# Nanobody design against a YopX protein domain-containing protein

Target, the YopX protein domain-containing protein: MGVRRSDYLIIGYDIGYDQYHPDKYDEFEELNEIKEEGKLTYLIDFMNGEYFFVGEIIKCDEEGINGFGTVCLEEHSYEFIDSRMRVKRYIKEKFGMKNVLPRLYLINHFS

Starting nanobody (numbered sequentially, not by an antibody scheme): QVQLVESGGGLVQPGRSLRLSCAASGYTRIIGYMAWYRQAPGKQRELVASIIANGRTYYADSVKGRFTISRDNGKNTVYLQMNSLKPEDTAVYYCNVEDRKYWGQGTQVTVSS

The two are predicted to dock like this:
């Protein structure tokens, strides 16, 4: 029995696996299922319980088959700054975490 | 296609034990999230226990110390050992994988004198 690796490039923040509460499932269902470029998502480590990322997807490669191709990111662009601010606001409003700084992450997500 | 088959339900007296099993087929990989939910007549479905691939568990307060969730990753099978059963444990128990994505048909557990 193997594991699946999917790769994500996100602007996001690891709020910690302990923020996932199985008894509050409805609060996580919608975003946990979304894996599309430009969308806000959760990446929750159900293999090892090590992370709970919240972020906006820049690139994703389900099962690691296709790769990302060439990716050019302008760190000071309005698009990048706006994404970071949307993610920051979401985390504050949903999880009550102030002063987080969403960053660019490349995540090898095992499932 | 993903299929979940629960077994082990039945009618038992208070204080007795039951062991539920759920085998997931249609997977070629280890399932990360596996769980048991239950639904009593007229009530909302509620989480009983969950377990992730590395064995980390969660239990509802109402079952802590009495129920134990476990899994066999080689078989993609999740178990619920239910000890010291009470009448309030009476419900249909549902197997769940992938955090509410796939559900079994349910197995009835009835605890009655």
């Amino acid at each position: 029995m193997g594991v699946r690796r999917s790769d994500y490039l996100i602007i996001g923040y690891d709020i910690g696996y302990d923020q996932y509460h199985p008894d509050k499932y409805d609060e996580f269902e919608e975003l946990n299922e979304i894996k599309e470029e430009g969308k806000l998502t959760y990446l929750i480590d159900f293999m090892n319980g090590e992370y709970f990322f919240v972020g906006e997807i820049i690139k994703c490669d389900e099962e690691g088959i296709n790769g990302f191709g060439t990716v050019c990111l302008e760190e000071h662009s309005y698009e990048f700054i706006d994404s970071r601010m949307r993610v920051k606001r979401y985390i504050k409003e949903k999880f009550g975490m102030k002063n987080v700084l969403p960053r660019l992450y490349l995540i090898n997500h095992f499932s | 296609q993903v299929q979940l088959v629960e077994s082990g339900g039945g009618l038992v007296q208070p204080g007795r034990s039951l062991r539920l099993s759920c085998a997931a087929s249609g997977y070629t990989r280890i399932i990360g999230y596996m769980a048991w939910y239950r639904q009593a007549p007229g009530k909302q479905r509620e989480l009983v226990a969950s377990i992730i691939a590395n064995g980390r568990t969660y239990y509802a307060d109402s079952v802590k110390g009495r129920f134990t969730i476990s899994r066999d990753n080689g078989k993609n099978t999740v178990y619920l050992q239910m000890n010291s059963l009470k009448p309030e444990d009476t419900a249909v128990y549902y197997c769940n994988v992938e955090d509410r994505k796939y559900w079994g048909q349910g197995t009835q557990v009835t605890v009655s004198s």

All structures and effects on binding described here were predicted by computation, and none was measured in a lab.

## The three CDR loops

The first variant combined R29→G in CDR1 with A53→L and Y58→F in CDR2, and the modelled interaction got weaker. R29 had rested against target V3 and R4, whereas glycine only grazed target M1 and G2. L53 kept alanine's backbone hydrogen bond to target F46, while F58 lost the tyrosine's hydrogen bond to target D23 and its contact with P22. Lost packing was a plausible cause, but no single swap could be blamed. The starting design remained the running best.

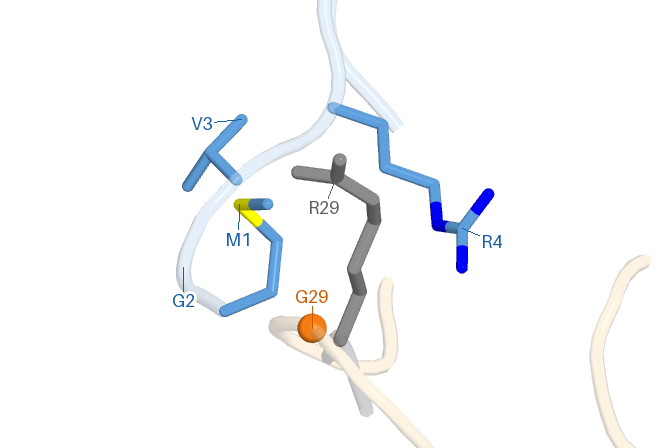
R29→G beside target M1, G2, V3 and R4, with the old side chain in gray, the new one in orange and target residues in blue. Here and below, any dashes link polar atoms that lie close in one sampled model; the text counts only contacts that most of the models share.

R29→Y, R56→S and R100→E together were strongly disfavored by the calculation. The variant had no reliable placement on the target, so only the old contacts offered clues. R56 in CDR2 had formed a salt bridge with target D18, and R100 in CDR3 another with target D26. Serine removed one positive charge and glutamate reversed the other, which probably suited this acidic surface poorly.

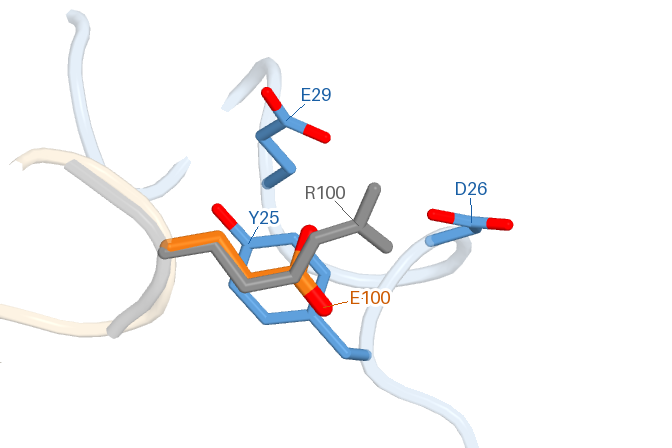
R100→E near target Y25, D26 and E29, with the variant laid onto the earlier design's pose.

I30→Y, Y58→W and D99→G were expected to hurt as a set. In CDR1, Y30 kept the backbone hydrogen bond to target G2 and traded contact with target M1 for G2 and V3. W58 touched target P22 but no longer D23. In CDR3, D99 had hydrogen-bonded to target Y20 and lain against F46, and glycine had no side chain to do either. These losses may have outweighed the new CDR1 packing.

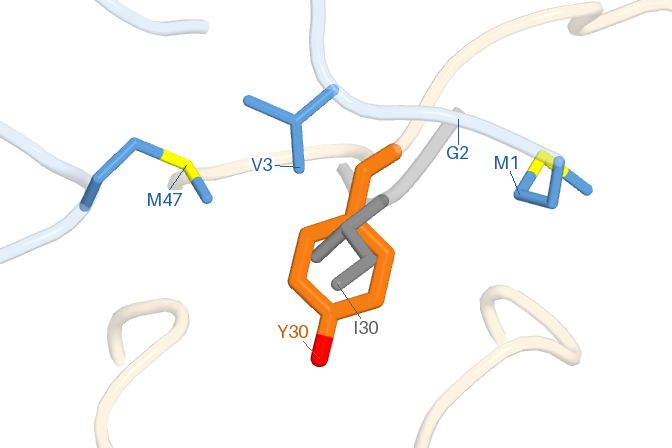
I30→Y with target M1, G2, V3 and M47.

With Y27→Q, R29→W and I52→Y, the modelled interaction got much weaker, and the nanobody could not be placed with confidence. Y27 in CDR1 had only brushed target M1, R29 had lain on target V3 and R4, and I52 in CDR2 had sat against target F46. Large rings at 29 or 52 might have been hard to accommodate, but the effects could not be separated.

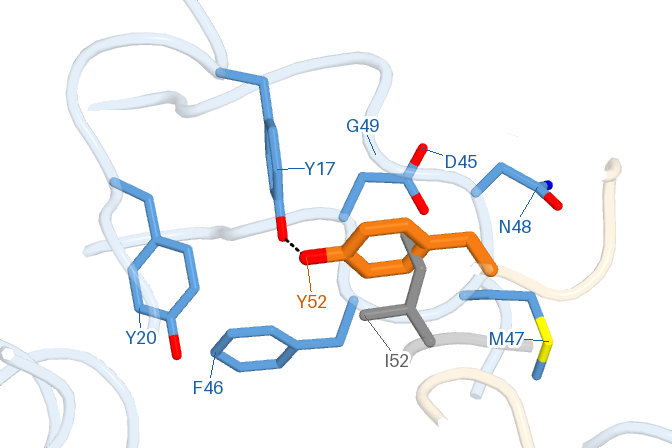
I52→Y among target Y17, Y20, D45, F46, M47, N48 and G49.

Y58→F alone made essentially no difference to the calculation, and was not kept. The ring still lay on target P22, although contact with target D23 disappeared along with the hydroxyl. That hydrogen bond therefore seemed dispensable, perhaps because water can satisfy an exposed aspartate about as well. It also suggested that this swap alone did not account for the first variant's decline.

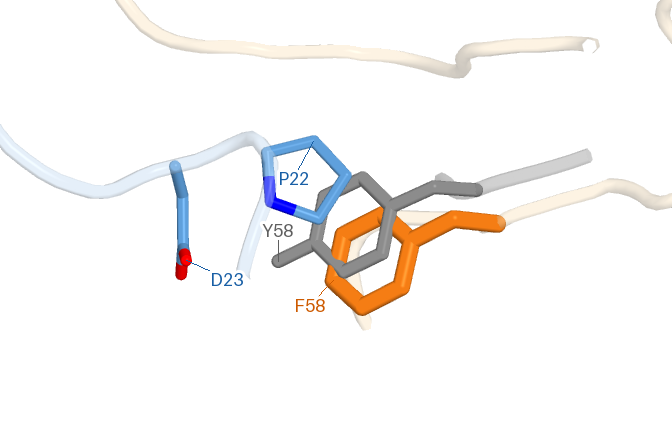
Y58→F next to target P22 and D23.

The combination of R29→I, I52→Q and D99→F was expected to hurt badly, and yielded no dependable pose. It put a polar amide where I52 had met the ring of target F46, and a bulky hydrophobic group where D99 had hydrogen-bonded to target Y20. Either could have been a mismatch, as could the shorter side chain facing target V3 and R4.

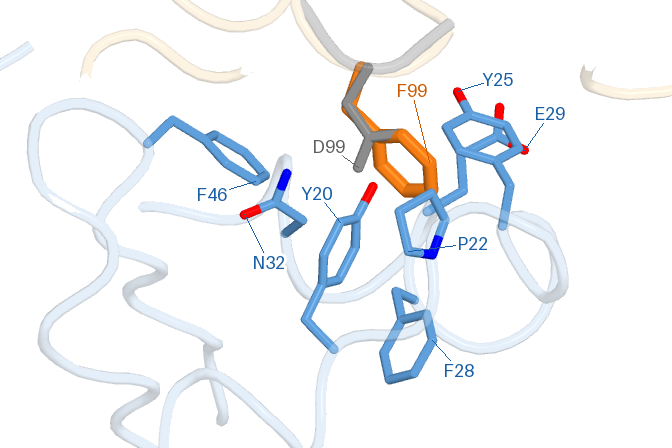
D99→F, with the variant laid onto the earlier design's pose, among target Y20, P22, Y25, F28, E29, N32 and F46.

## Target F46 and the target's N-terminus

Y33→L, a single swap in CDR1, was favored by the calculation and became the running best. Tyrosine had touched target Y20 and F46, while leucine touched only F46. Nearby, binder I52 gained contact with target N48, and binder D99 came away from F46. The contacts alone did not explain the gain, though tyrosine's broad, rigid ring may have been an awkward fit here.

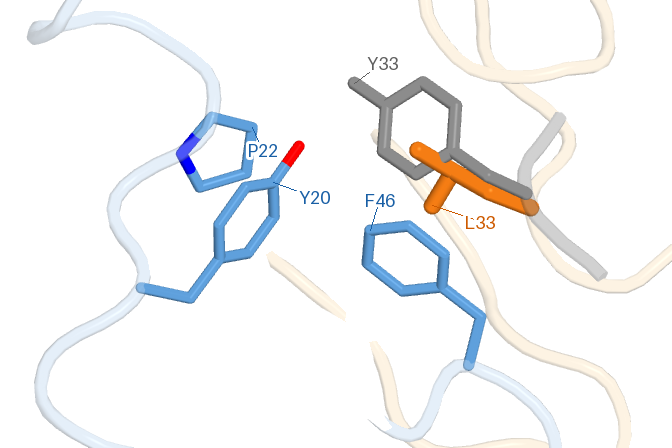
Y33→L beside target Y20, P22 and F46.

On that background, R29→M, I30→V and A53→I made the modelled interaction weaker, so they were dropped. Methionine removed a positive charge that had sat close to target R4, and it lay along target G2, V3 and R4. V30 kept the backbone bond to target G2, and I53 made the same contacts with target F46 and M47 that alanine had. Nothing in these contacts accounted for the decline.

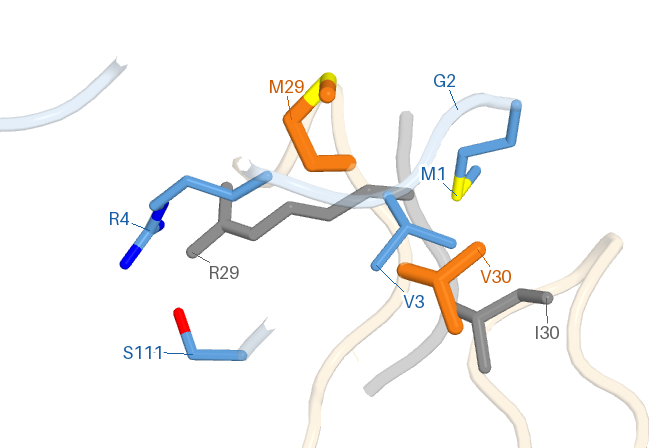
I30→V and R29→M with target M1, G2, V3, R4 and S111.

T28→S, R29→Y and I31→F, all in CDR1, were expected to help, and this variant became the running best. S28 formed a backbone hydrogen bond with target G2, which threonine had only grazed. Y29 spread across target G2, V3 and R4 without arginine's like-charge repulsion, and F31 lightly touched target M47. Elsewhere, binder R100 regained its salt bridge to target D26, while binder R56 and D99 lost hydrogen bonds to target G49 and Y20, respectively.

A better fit along the target's N-terminus was a reasonable reading, though the credit belonged to the group. R29→Y had also been in the second variant, which hinted that the trouble there lay with R56→S or R100→E.

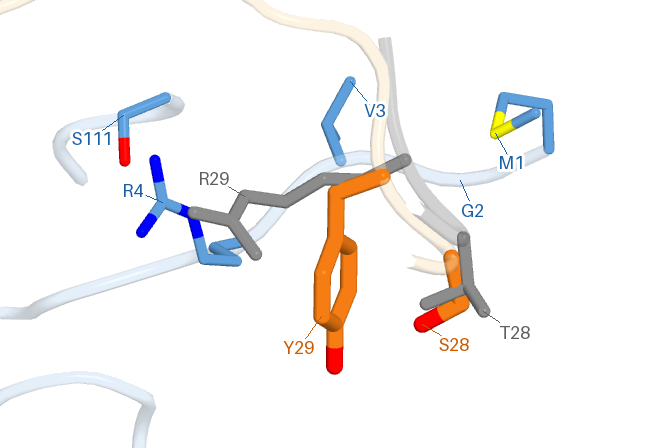
R29→Y and T28→S with target M1, G2, V3, R4 and S111.

## CDR2 and the backbone of CDR1

I52→L was disfavored by the calculation and was not carried forward. Both side chains touched target F46, but leucine reached toward target Y17 and left N48. Binder R56 recovered a hydrogen bond to the backbone of target G49, without rescuing the variant. Since the two residues have the same size and similar hydrophobicity, shape probably mattered, with isoleucine's branch close to the backbone fitting this loop better.

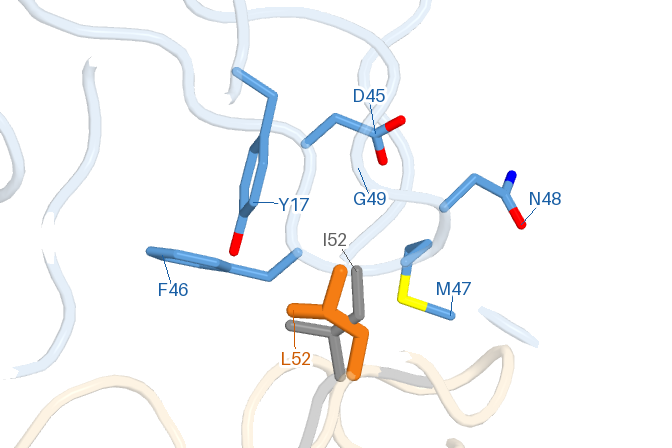
I52→L among target Y17, D45, F46, M47, N48 and G49.

The modelled interaction got far weaker with S28→G, L33→S and N54→L, and no trustworthy pose emerged. S28 had made a backbone bond to target G2, and L33 had covered target F46. N54 in CDR2 had hydrogen-bonded to the backbone of both target M47 and N48. A floppier CDR1, less cover for F46 and the loss of asparagine's polar amide were all possible causes.

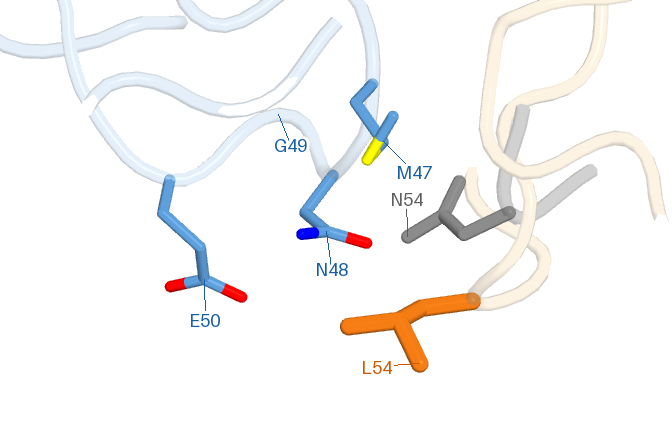
N54→L beside target M47, N48, G49 and E50.

I30→T left the modelled interaction about where it was, and the running best stayed unchanged. Threonine gave up isoleucine's contact with target M1 but preserved the backbone hydrogen bond to target G2. This suggested that the main chain did the useful work at this CDR1 position, and that covering M1 mattered little.

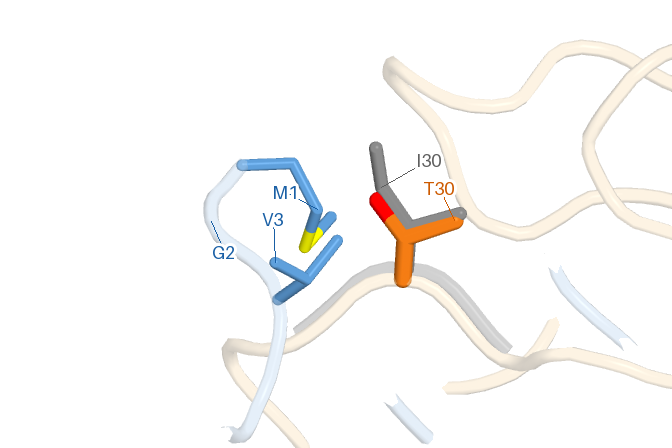
I30→T with target M1, G2 and V3.

I30→P, at the same position, was expected to hurt. The bond to target G2 vanished, proline made only glancing contact with target V3, and binder I52 came away from target N48. Proline has no backbone NH and restricts the shape of a loop, so it probably disrupted the main-chain pairing that isoleucine and threonine both allowed.

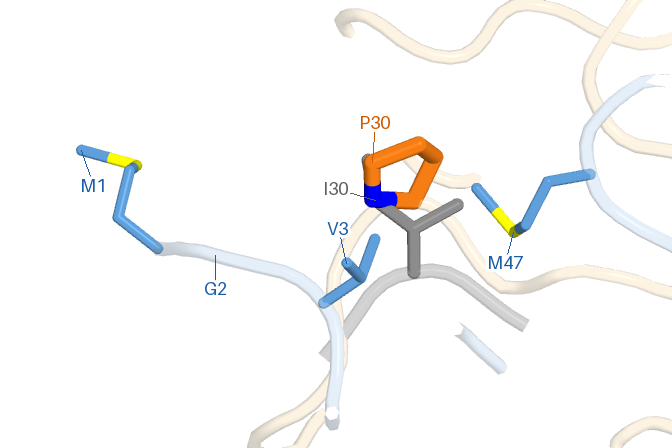
I30→P with target M1, G2, V3 and M47.

## Around target Y20, Y25 and F46

I30→T, L33→R and D99→P together made the modelled interaction stronger, giving a new running best. T30 again held the backbone bond to target G2. Where leucine had touched only target F46, R33 also lay against target Y25 and hydrogen-bonded to Y20. Arginine can suit such an aromatic patch, since its long stem packs against rings while its tip donates hydrogen bonds.

P99 lost aspartate's backbone bond to target Y25, but its CDR3 neighbor E98 now rested on that ring, despite coming close to the like-charged target E29. Framework residue L47 lost contact with target P22 and D23. Because I30→T had been neutral alone, the gain probably came from position 33, position 99 or both.

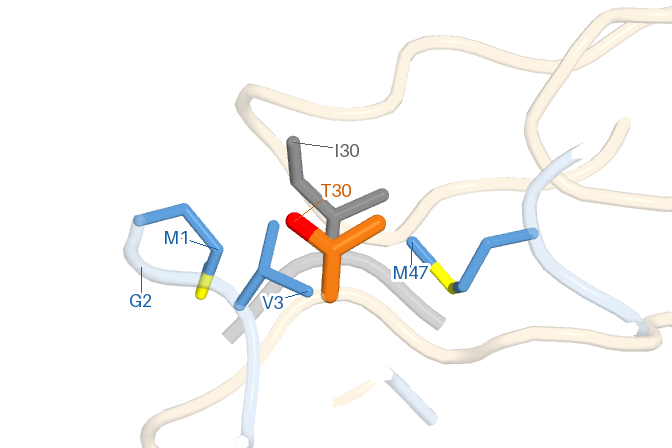
I30→T beside target M1, G2, V3 and M47.

Y58→W was neither favored nor disfavored by the calculation, so tyrosine stayed. Tryptophan covered the same target residues, P22 and D23. In CDR3, E98 switched from packing on target Y25 to hydrogen-bonding with it, K101 touched target E29, and R100 came near the positive target R4, all with no net benefit. Together with Y58→F, this suggested that position 58 tolerated different aromatic rings.

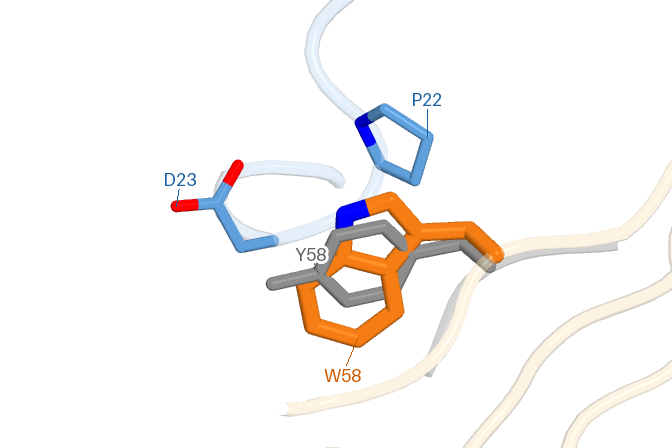
Y58→W next to target P22 and D23.

Y29→V, R33→L and E98→H were expected to hurt severely, and left the binding pose uncertain. Y29 had covered target G2, V3 and R4 and hydrogen-bonded to E63, a reach valine could not match. R33 had engaged target Y20, Y25 and F46, while E98 had lain on target Y25 and F46 and hydrogen-bonded to N32. Leucine at 33 had served in earlier designs, so the decline may have reflected the other swaps or the changed surroundings.

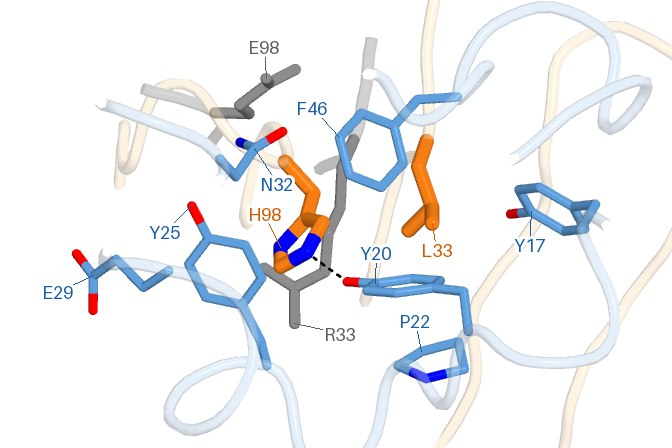
E98→H and R33→L among target Y17, Y20, P22, Y25, E29, N32 and F46.

R33→Y, which restored the starting residue, was strongly disfavored by the calculation. Tyrosine kept contact with target F46 but lost the hydrogen bond to Y20 and the packing on Y25. Binder E98 also came away from target Y25 and F46. Renewed contacts from binder L47 and Y58 around target P22 and D23 did not compensate. This isolated position 33 as important, and suggested that arginine also helped hold E98 in place, perhaps through their opposite charges.

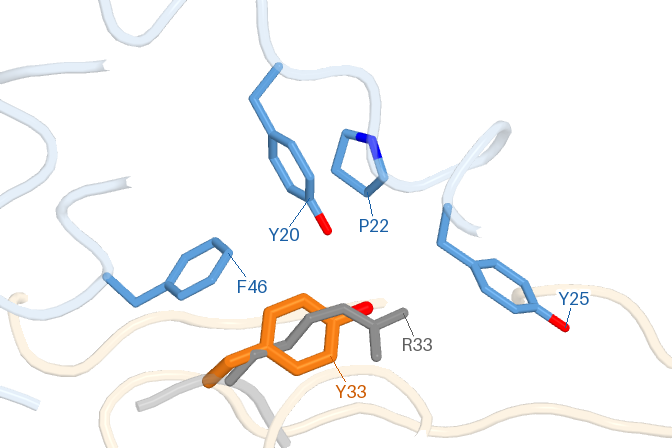
R33→Y with target Y20, P22, Y25 and F46.

After I52→F, the modelled interaction was much weaker. The pose shifted, and phenylalanine lay against target Y17, M47, N48 and G49 instead of F46. Binder R33 lost its packing on target Y25 and F46, and binder Y29 left target V3. New polar contacts appeared, including a salt bridge from framework R45 to target D23, but did not make up the loss. The ring was probably too large for isoleucine's spot and displaced the nanobody.

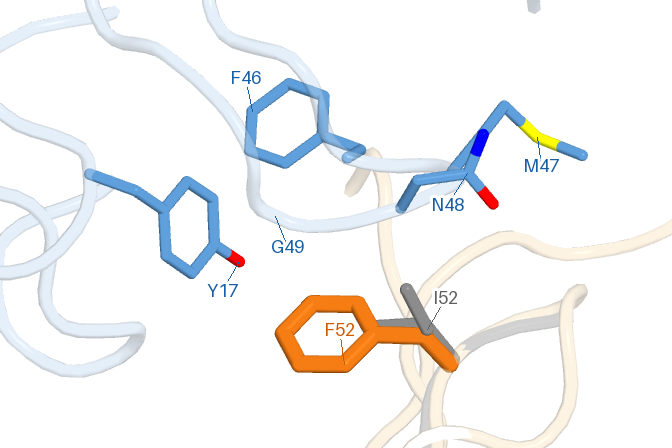
I52→F with target Y17, F46, M47, N48 and G49, the old binder laid onto the new pose.

E98→R was expected to hurt greatly, and was not kept. It looked like a sensible charge match, since arginine replaced a repulsion from target E29 with a salt bridge and still touched target F46. However, it lost the packing on target Y25 and the hydrogen bond to N32, and it added a positive charge in the region occupied by binder R33. Those local relationships apparently counted for more than pairing with one acidic residue.

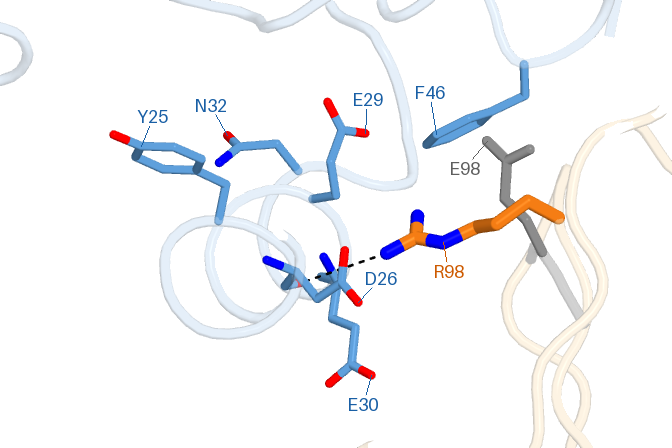
E98→R among target Y25, D26, E29, E30, N32 and F46.

## The interface as a whole

The best design overall carried T28→S, R29→Y, I30→T, I31→F, Y33→R and D99→P. It was predicted to bind far better than the starting nanobody, with a confidently modelled interface.

Its sequence: QVQLVESGGGLVQPGRSLRLSCAASGYSYTFGRMAWYRQAPGKQRELVASIIANGRTYYADSVKGRFTISRDNGKNTVYLQMNSLKPEDTAVYYCNVEPRKYWGQGTQVTVSS

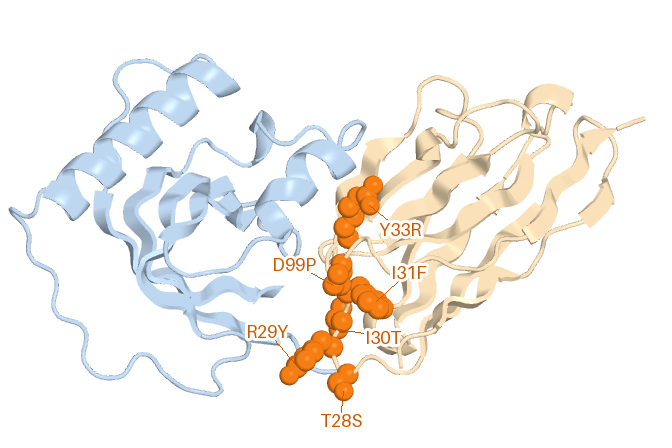
The whole final complex, with the target in pale blue, the binder in pale orange and the side chains that differ from the start as orange spheres.

The predictions favored a binder built around target F46 and the neighboring Y20 and Y25. Single swaps gave the firmest evidence here. Position 33 favored arginine, which combined ring packing with a hydrogen bond. Position 52 favored isoleucine over leucine and especially phenylalanine, and position 98 favored glutamate over arginine despite the acidic target.

Along the target's N-terminus, the calculation favored a backbone at position 30 that could bond to target G2, with isoleucine or threonine serving equally. Position 58 accepted each aromatic tried against target P22. Other features of the favored design were never tested singly: Y29 spanning target G2 to R4, the backbone bonds from A53 and N54 to the target's F46 to N48 loop, and the salt bridges from R56 to target D18 and from R100 to target D26 and E33.

The predictions argued against proline at 30, tyrosine at 33, a bulky ring at 52 and a positive charge at 98. More tentatively, they argued against removing the two outer arginines or replacing N54 with a hydrophobic residue. A new salt bridge was not expected to help when it came at the cost of packing around target Y25 and F46.